# Reading a nanobody interface on a death-on-curing toxin

The surface this nanobody covers is mostly helical: a stretch of alanine and leucines, a neighbouring helix with a mix of polar and nonpolar side chains, and a loop carrying a lysine. It belongs to a type II toxin-antitoxin system death-on-curing family toxin from unclassified Candidatus Dependentiae, and the sequence may cover just one domain. All structures and effects here come from computation, with no experiment behind them.

Target: MTKSIKFLQAKEILEIHKNIIETYGGALGIRSNHLFLSAIAQPEFKIQNKYVHKNIYLMTAAYLFHLIKNHPFVDGNKRTSVASALLFLTINKTKINITEKQLTELSLKTATTKITKEKIAAILKK

Starting nanobody: QVQLVESGGGSVQAGGSLRLSCAASGKPLFGRPVGWFRQAPGKEREGVAALHSLLGLTYYADSVKGRFTVSLDNAKNTVYLQMNSLKPEDTALYYCAASKRLSGVTLRPEEYDYWGQGTQVTVSA

Predicted structure:
Amino acid sequence: MTKSIKFLQAKEILEIHKNIIETYGGALGIRSNHLFLSAIAQPEFKIQNKYVHKNIYLMTAAYLFHLIKNHPFVDGNKRTSVASALLFLTINKTKINITEKQLTELSLKTATTKITKEKIAAILKK
Amino acid sequence: QVQLVESGGGSVQAGGSLRLSCAASGKPLFGRPVGWFRQAPGKEREGVAALHSLLGLTYYADSVKGRFTVSLDNAKNTVYLQMNSLKPEDTALYYCAASKRLSGVTLRPEEYDYWGQGTQVTVSA
């Protein structure tokens, strides 16, 4: 039996953002709704009825990459992006071994370099 | 290492309320799965409630939905179980637990790595 992939809804990511701002501080809110919606649409994007991101790790990388690069929130973009990636893995029952330190390093690298989604996915799969 | 210490157990009449606390030291609970489990005499340990505060996830066993509420006070690094409308069937030794992992949250005890010693809850008819 093949189970379908569960993608994140905007309200779930906004709840994560709220939790992060309440815990770590900063300004709550979306800087650009357009950039937010664009970012969260990427993981489930299809061409010719096939997912562009062809496995769960690439889809997870797409959440991390596009939320970080699009920078849609006033504050907490890296933390919200990491937590969204973790939520996606969690609701799809996919375990990863990455440590909190490695995730922090990965999110910073994603924000500051031209790392590809394929490289991010490879790091997550380890 | 995470050390967990439960408190707040006791005896109460059916229909009453209790609030269990689980104070954690070592690492923050905010970014990891935390759960409450219970074991009645002659029964297997079962999941009662689980929480991942960062991810906004909460799960409850069907037997406690609507009566029990799990929450985290991040400033105190303490997880609570508010137990309302208590029934004799809720009588058990209650444990809190936390996972080493950052993702995943379940009511399955084998997914948890750190455990407290438990606090007794007794509900009389």
């Amino acid at each position: 039996m093949t189970k379908s992939i569960k993608f994140l809804q905007a309200k779930e990511i906004l709840e994560i953002h709220k939790n992060i701002i309440e815990t770590y501080g900063g300004a709550l809110g979306i800087r650009s709704n357009h950039l937010f919606l664009s970012a969260i649409a990427q993981p489930e994007f299809k061409i010719q009825n096939k997912y562009v991101h062809k496995n769960i790790y690439l889809m997870t990388a797409a959440y991390l990459f596009h939320l970080i690069k699009n920078h849609p929130f006033v504050d907490g973009n890296k933390r919200t992006s990491v937590a969204s990636a973790l939520l996606f893995l969690t609701i799809n029952k996919t375990k990863i071994n990455i440590t909190e330190k490695q995730l922090t390093e990965l999110s910073l690298k994603t924000a500051t370099t031209k790392i590809t989604k394929e490289k991010i996915a490879a790091i997550l799969k380890k | 290492q995470v050390q967990l210490v439960e408190s707040g157990g006791g005896s109460v009449q059916a229909g009453g309320s209790l609030r269990l606390s689980c104070a954690a030291s070592g690492k923050p609970l905010f970014g990891r799965p935390v759960g409450w489990f219970r074991q009645a005499p002659g029964k297997e340990r079962e999941g009662v409630a689980a929480l991942h505060s960062l991810l906004g996830l909460t799960y409850y066993a069907d037997s406690v939905k609507g009566r029990f509420t799990v929450s985290l006070d991040n400033a105190k690094n303490t997880v609570y179980l508010q137990m309302n409308s208590l029934k004799p069937e809720d009588t058990a030794l209650y444990y809190c637990a936390a996972s080493k992992r950052l993702s995943g949250v379940t009511l399955r005890p084998e997914e948890y790595d750190y455990w407290g010693q438990g606090t007794q809850v007794t509900v009389s008819a």

Numbering is sequential along each chain, with no antibody scheme applied. Mutations are always in the binder, and the toxin's residues are marked "target". Each step is made on the incumbent, the best design so far, and compared with it.

## The CDR loops along the target helices

Step 1 is L102M+S103W in CDR3. Both original residues rest against target L86, and L102 also meets target E100. Predicted binding is essentially unchanged, so the incumbent stays. Methionine keeps the leucine's contacts, while tryptophan adds target I96. There seems to be room for bulk here, but no net reward for this pair.

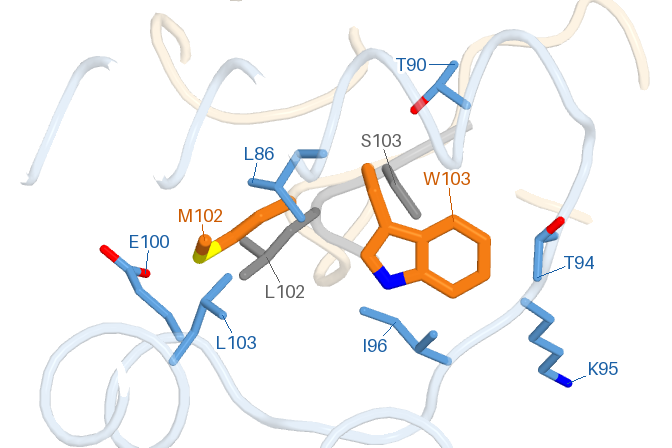
L102M+S103W near target L86, I96 and E100, with old side chains gray, new ones orange and target residues blue. Dashes in these pictures mark polar contacts in a single prediction; the text counts only contacts that most of the models share.

Step 2 tries G56K in CDR2, where the glycine only grazes target E15 and N19. The result is a large predicted loss, with no reliable bound pose. A lysine near a glutamate looks attractive, but glycine allows backbone angles that other residues resist, and the loop may depend on them.

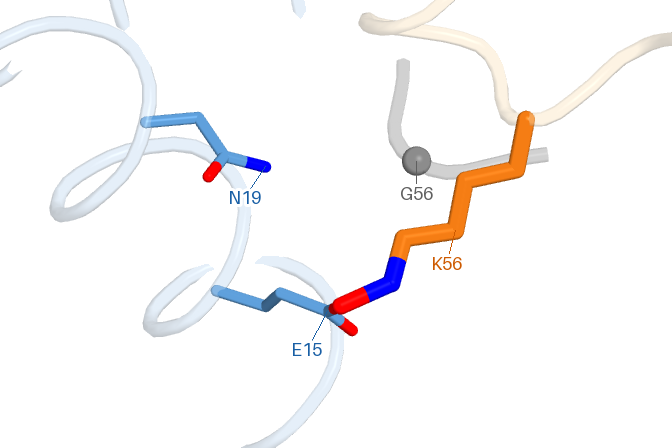
G56K beside target E15 and N19.

Step 3 combines F30Y+L102T. F30, in CDR1, lies against target N19, T23 and Y24, and L102 against target L86 and E100. The pair is predicted to weaken binding sharply, and the complex cannot be placed with confidence. Threonine offers less nonpolar reach and tyrosine adds a hydroxyl, but this step cannot separate their effects.

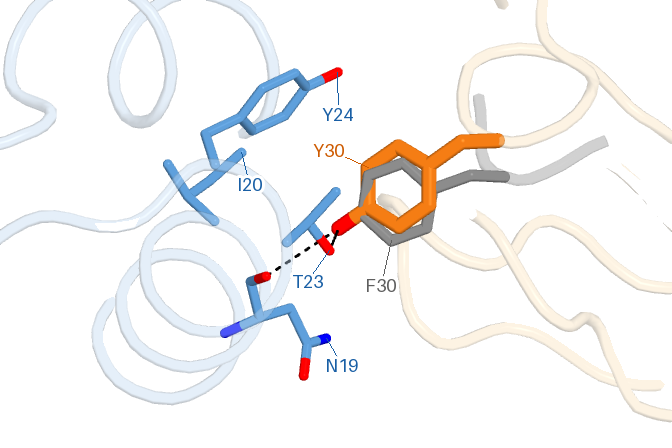
F30Y with target N19, I20, T23 and Y24.

Step 4 makes L55M+S103G. L55, in CDR2, covers target A83, L86 and L87, and S103 touches target L86. Predicted binding is far weaker, again without a dependable pose. Both mutations add flexibility, which may loosen the fit around target L86.

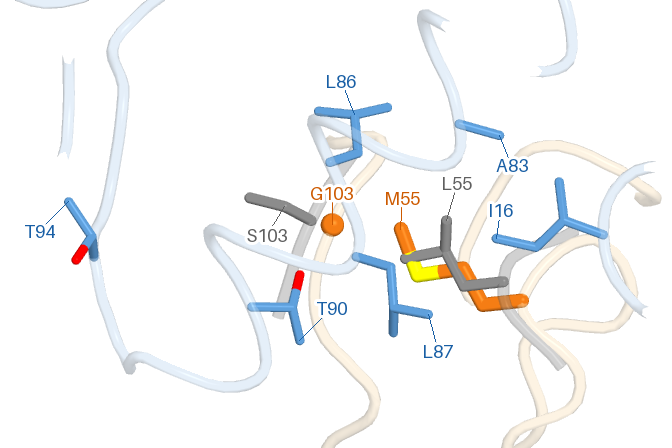
L55M+S103G around target A83, L86, L87 and T90.

Step 5 puts S53R+L57D into CDR2. The backbone of S53 hydrogen-bonds to target N19, and L57 leans on target L87 and T90. This is predicted to diminish binding greatly, and no convincing pose emerges. Aspartate would be costly to bury against a leucine, and arginine could crowd the serine's spot, so either might be responsible.

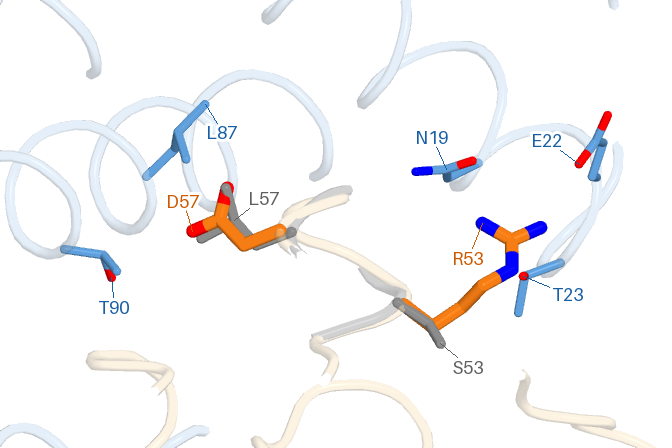
S53R+L57D laid onto the earlier design's pose, near target N19, T23, L87 and T90.

## CDR3 at the target loop, and its CDR1 neighbours

Step 6 changes only S103N, at the serine touching target L86. It is predicted to strengthen binding and becomes the incumbent. Asparagine keeps that contact and adds hydrogen bonds to target T90 and the backbone of target T94. Its amide, longer than serine and able both to donate and to accept, probably suits the polar groups exposed where the helix gives way to the loop.

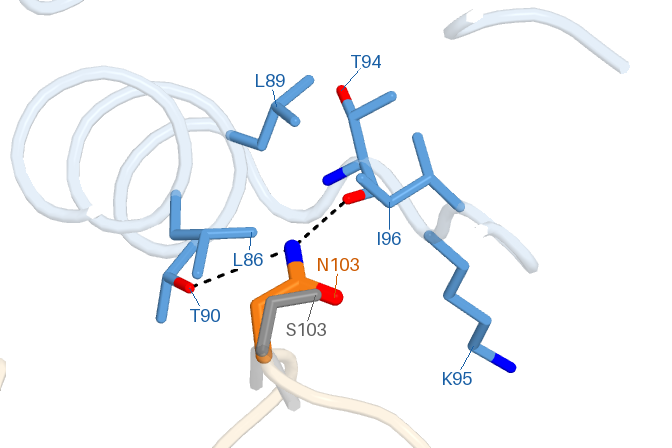
S103N among target L86, T90, T94 and I96.

Step 7 introduces G31T+R108E, in CDR1 and CDR3 respectively. Neither original residue has a steady target contact. The outcome is a predicted gain, and both are carried forward alongside N103. T31 now touches target E100, while E108 stays clear of the target. L54 loses its backbone hydrogen bond to target N19, and L57 slips off target T90. The new contact may help, as may a more negative charge facing a lysine-rich toxin, but neither mutation is tested alone.

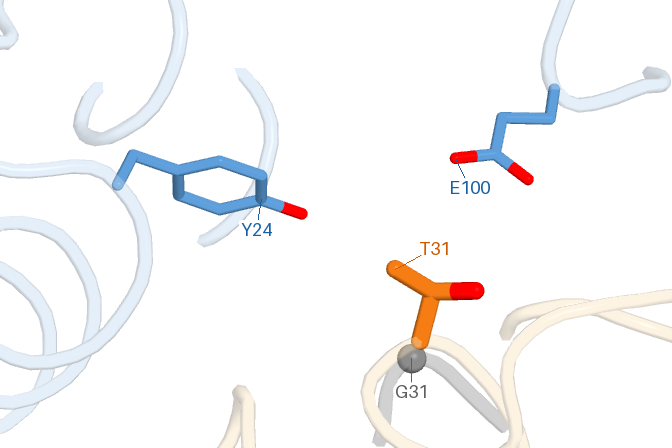
G31T with target Y24 and E100.

Step 8 is F30N+G104L. F30 spans target N19, T23 and Y24, and the backbone of G104 hydrogen-bonds to target T90. Predicted binding is weaker. N30 hydrogen-bonds to target T23 but gives up the ring's packing, and L104 trades the backbone bond for contact with target K93 and K95. CDR2 regains contacts with target N19 and T90, while L54 leaves target A83 and N103 leaves target L86. The new contacts apparently do not repay the old.

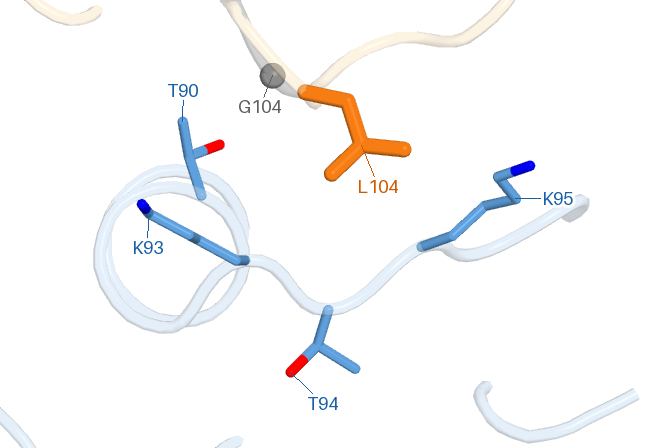
G104L near target T90, K93, T94 and K95.

Step 9 tests F30L+L55S, replacing the ring beside target N19, T23 and Y24 and the leucine over target A83, L86 and L87. A large predicted loss follows. L30 reaches only target N19, and S55 only target T90. Binder P28 moves against target T23 and Y24, while CDR2 loses contacts with target N19, I20 and L87. Shrinking both side chains likely leaves the nonpolar surface poorly covered.

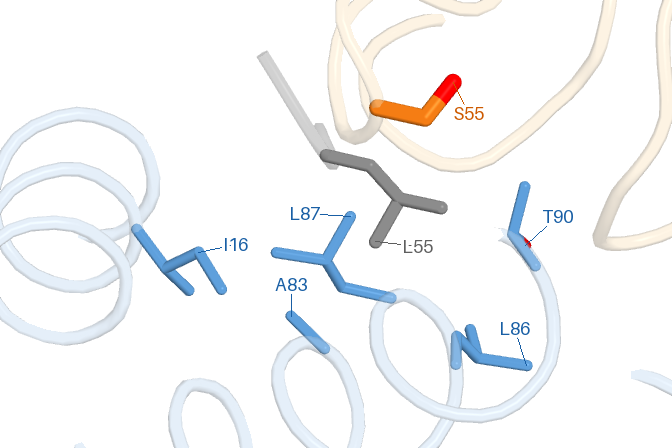
L55S with target A83, L86, L87 and T90.

Step 10 makes R101D+N103L in CDR3. R101 lies against target K95 despite their like charges. N103 touches target L86 and, in the incumbent, hydrogen-bonds to target T90 and the backbone of target T94 and I96. The pair is predicted to weaken binding severely. D101 finds no steady partner, so reversing the charge creates no salt bridge. L103 meets target L86, L89 and I96 but cannot replace the amide's hydrogen bonds, and G104 loses its bond to target T90. Either loss could contribute.

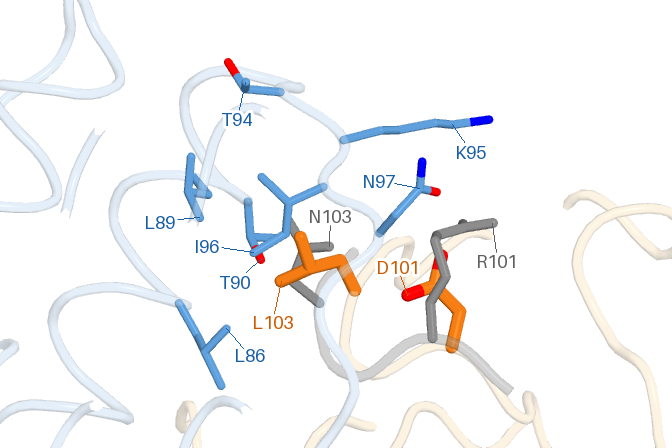
R101D+N103L near target L86, L89, T90, K95 and I96.

Step 11 tries N103P alone, at the same asparagine bonded to target T90, T94 and I96. Predicted binding is much weaker. Proline touches only target L89. Although CDR2 recovers contacts with target N19 and T90, F30 leaves target Y24, L54 leaves target A83 and R101 leaves target K95. Proline probably both removes the polar anchor and bends CDR3 out of place.

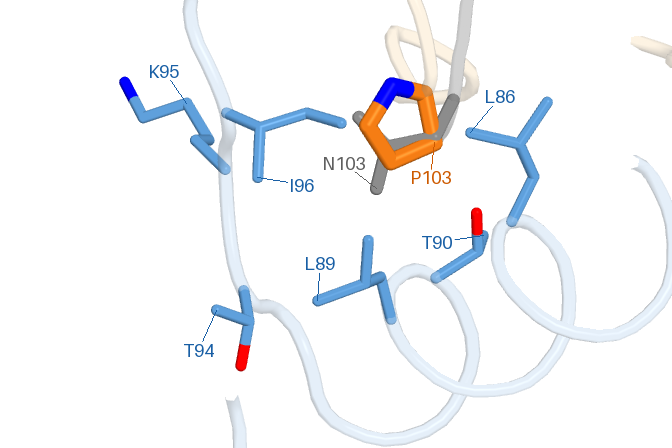
N103P among target L86, L89, T90, T94 and I96.

## CDR2 and CDR1 on the helical face

Step 12 pairs L54V+L57K. L54 sits against target I20 and A83, and L57 against target L87. The mutations are predicted to diminish binding drastically, leaving no trustworthy pose. Valine may be too short to bridge the helices, and lysine brings a charge to a nonpolar contact. Their shares are unknown.

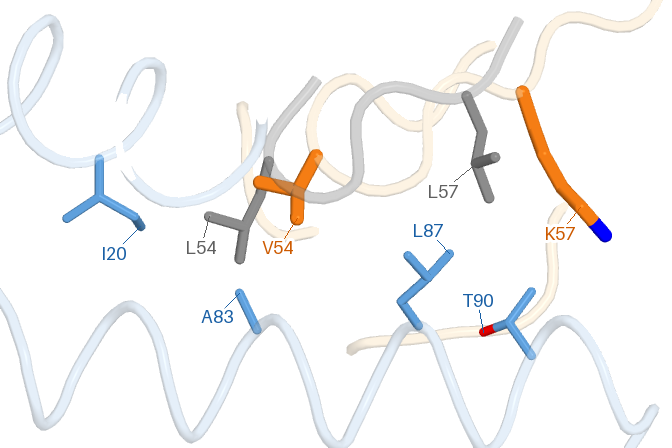
L54V+L57K near target I20, A83, L87 and T90.

Step 13 is F30M+L55F, again at the ring beside target N19, T23 and Y24 and the leucine over target A83, L86 and L87. This gives a large predicted loss. M30 misses target Y24. F55 keeps the leucine's partners and adds target T90, and L54 regains its backbone bond to target N19, but L57 loses target L87. The contacts hardly explain so big a drop, though the lost ring at 30 or crowding at 55 may play a part.

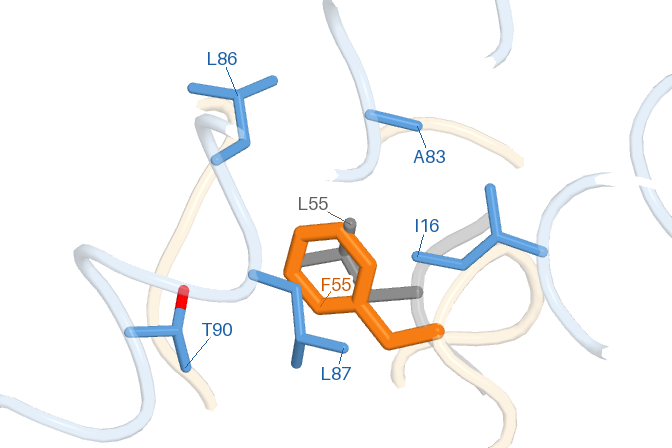
L55F with target A83, L86, L87 and T90.

Step 14 makes L54F, at the leucine between target I20 and A83. Predicted binding is about the same, and the mutation is not kept. The ring additionally reaches target V82 and L86, T31 hydrogen-bonds to target E100, and L102 touches target T99, while F30 loses target N19. The site appears to accept a larger hydrophobe without benefiting from it.

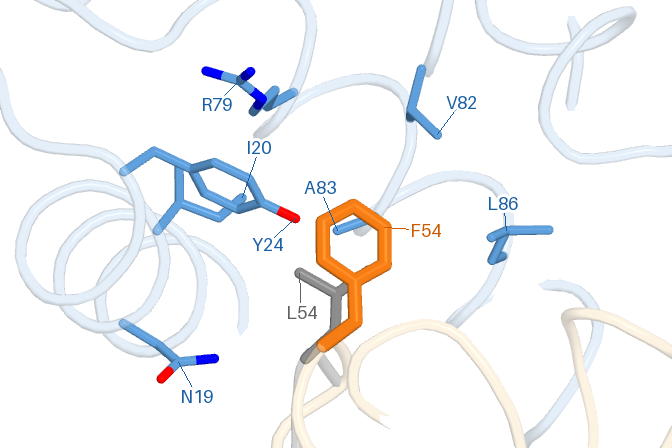
L54F among target I20, V82, A83 and L86.

Step 15 combines F30Y+E111D. F30 contacts target N19, T23 and Y24, and E111, in CDR3, forms a salt bridge with target K95. The pair is predicted to boost binding and becomes the incumbent. Y30 still lies against target T23 and Y24 and now hydrogen-bonds to target T23 and the backbone of target N19. D111 preserves the salt bridge. L57 regains target T90, while S53 loses its bond to target N19.

Tyrosine plausibly helps by supplying packing and hydrogen bonding together, though the shorter acid may contribute. This also casts suspicion on L102T in step 3, with the caveat that the surrounding design has changed since then.

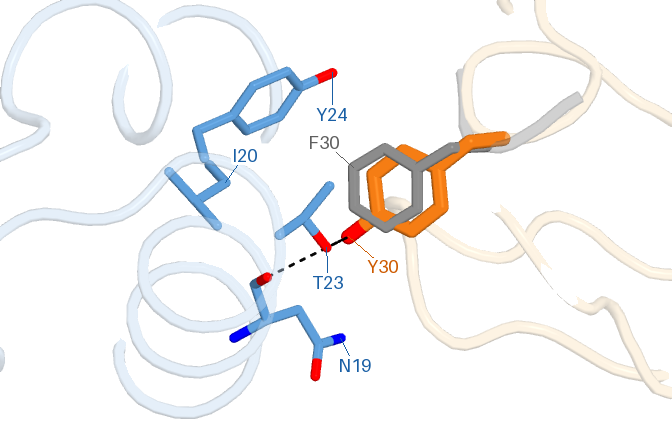
F30Y against target N19, I20, T23 and Y24.

## CDR3 and the edge of the interface

Step 16 tries E110G, at a CDR3 glutamate with no lasting target contact. Predicted binding holds level, and the incumbent stays. Glycine makes no contact either, which suggests that this side chain matters little to the interface.

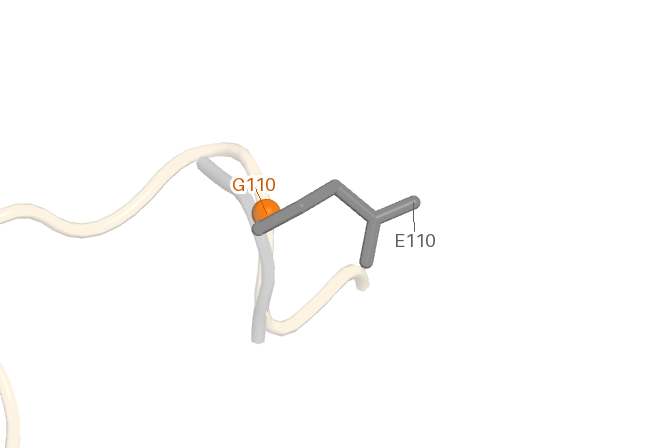
E110G, with no target residue close enough to draw.

Step 17 is R32N+N103R. In the incumbent, R32 of CDR1 forms a salt bridge with target E100, and N103 hydrogen-bonds to target T90, T94 and I96. Predicted binding is far weaker, with no credible pose. Asparagine cannot supply the charge at 32, and arginine at 103 is unlikely to reproduce the compact amide's geometry, so both sites may suffer.

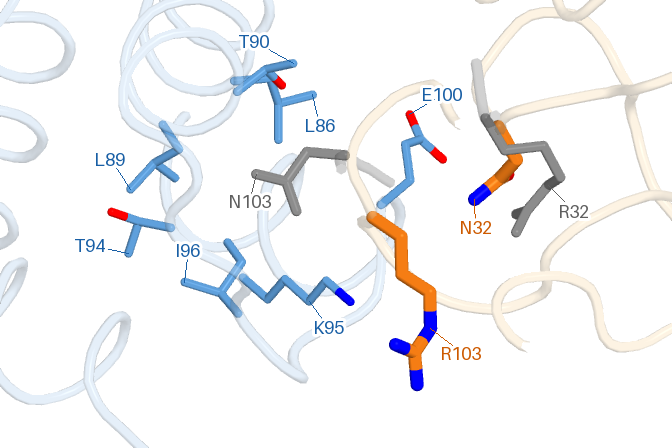
R32N+N103R near target T90, T94, I96 and E100.

Step 18 makes T106S+E110G, at CDR3 positions that have no steady target partner. There is no appreciable predicted change, and neither mutation is kept. Both new residues remain off the target. N103 loses its bond to target T90, which hints that this bond is dispensable while those to the loop backbone persist.

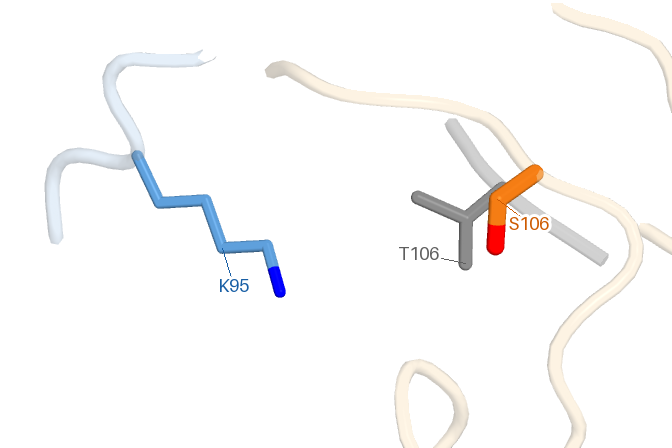
T106S with target K95.

## The assembled interface

The best design is the one from step 15, carrying F30Y+G31T+S103N+R108E+E111D. Its predicted binding is far stronger than that of the starting nanobody, and its interface is modelled with confidence.

Final nanobody: QVQLVESGGGSVQAGGSLRLSCAASGKPLYTRPVGWFRQAPGKEREGVAALHSLLGLTYYADSVKGRFTVSLDNAKNTVYLQMNSLKPEDTALYYCAASKRLNGVTLEPEDYDYWGQGTQVTVSA

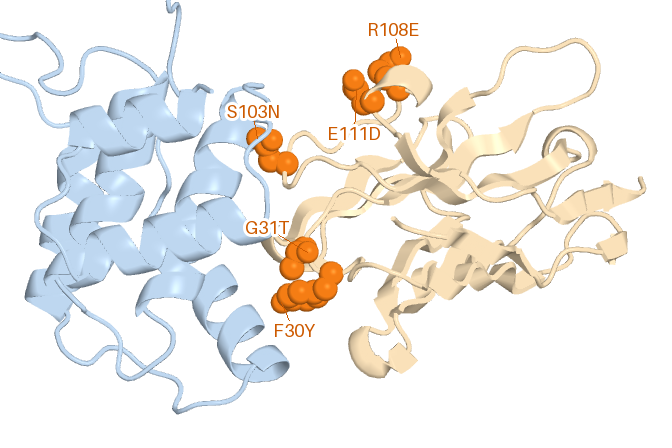
The final complex, with the target pale blue, the binder pale orange and side chains that differ from the start as orange spheres.

## What this target wants from a binder

The predictions favor a nonpolar centre with well-placed polar groups around it. Binder L54, L55, L57 and L102 cover target I20, A83, L86 and L87. Leucine serves at all of these, with phenylalanine tolerated at 54 and methionine at 102 in the pair tested. Position 30 does best with an aromatic ring against target T23 and Y24, with tyrosine adding hydrogen bonds.

The clearest single preference is asparagine at 103, bonding to target T90 and the backbone of target T94 and I96, beside the backbone bond from G104 to target T90. At the rim, the favored design pairs R32 with target E100 and D111 with target K95, while R101 lies along target K95 and hydrogen-bonds to target N97. T31 and E108 arrive together with a predicted gain of uncertain origin, and positions 106 and 110 look permissive.

The predictions argue against lysine at 56 and proline at 103. On the less certain evidence of paired mutations, they also discourage shrinking or charging the leucines, any of the replacements tried at 55, removing the ring at 30, adding bulk at 104, and giving up the arginines at 32 and 101.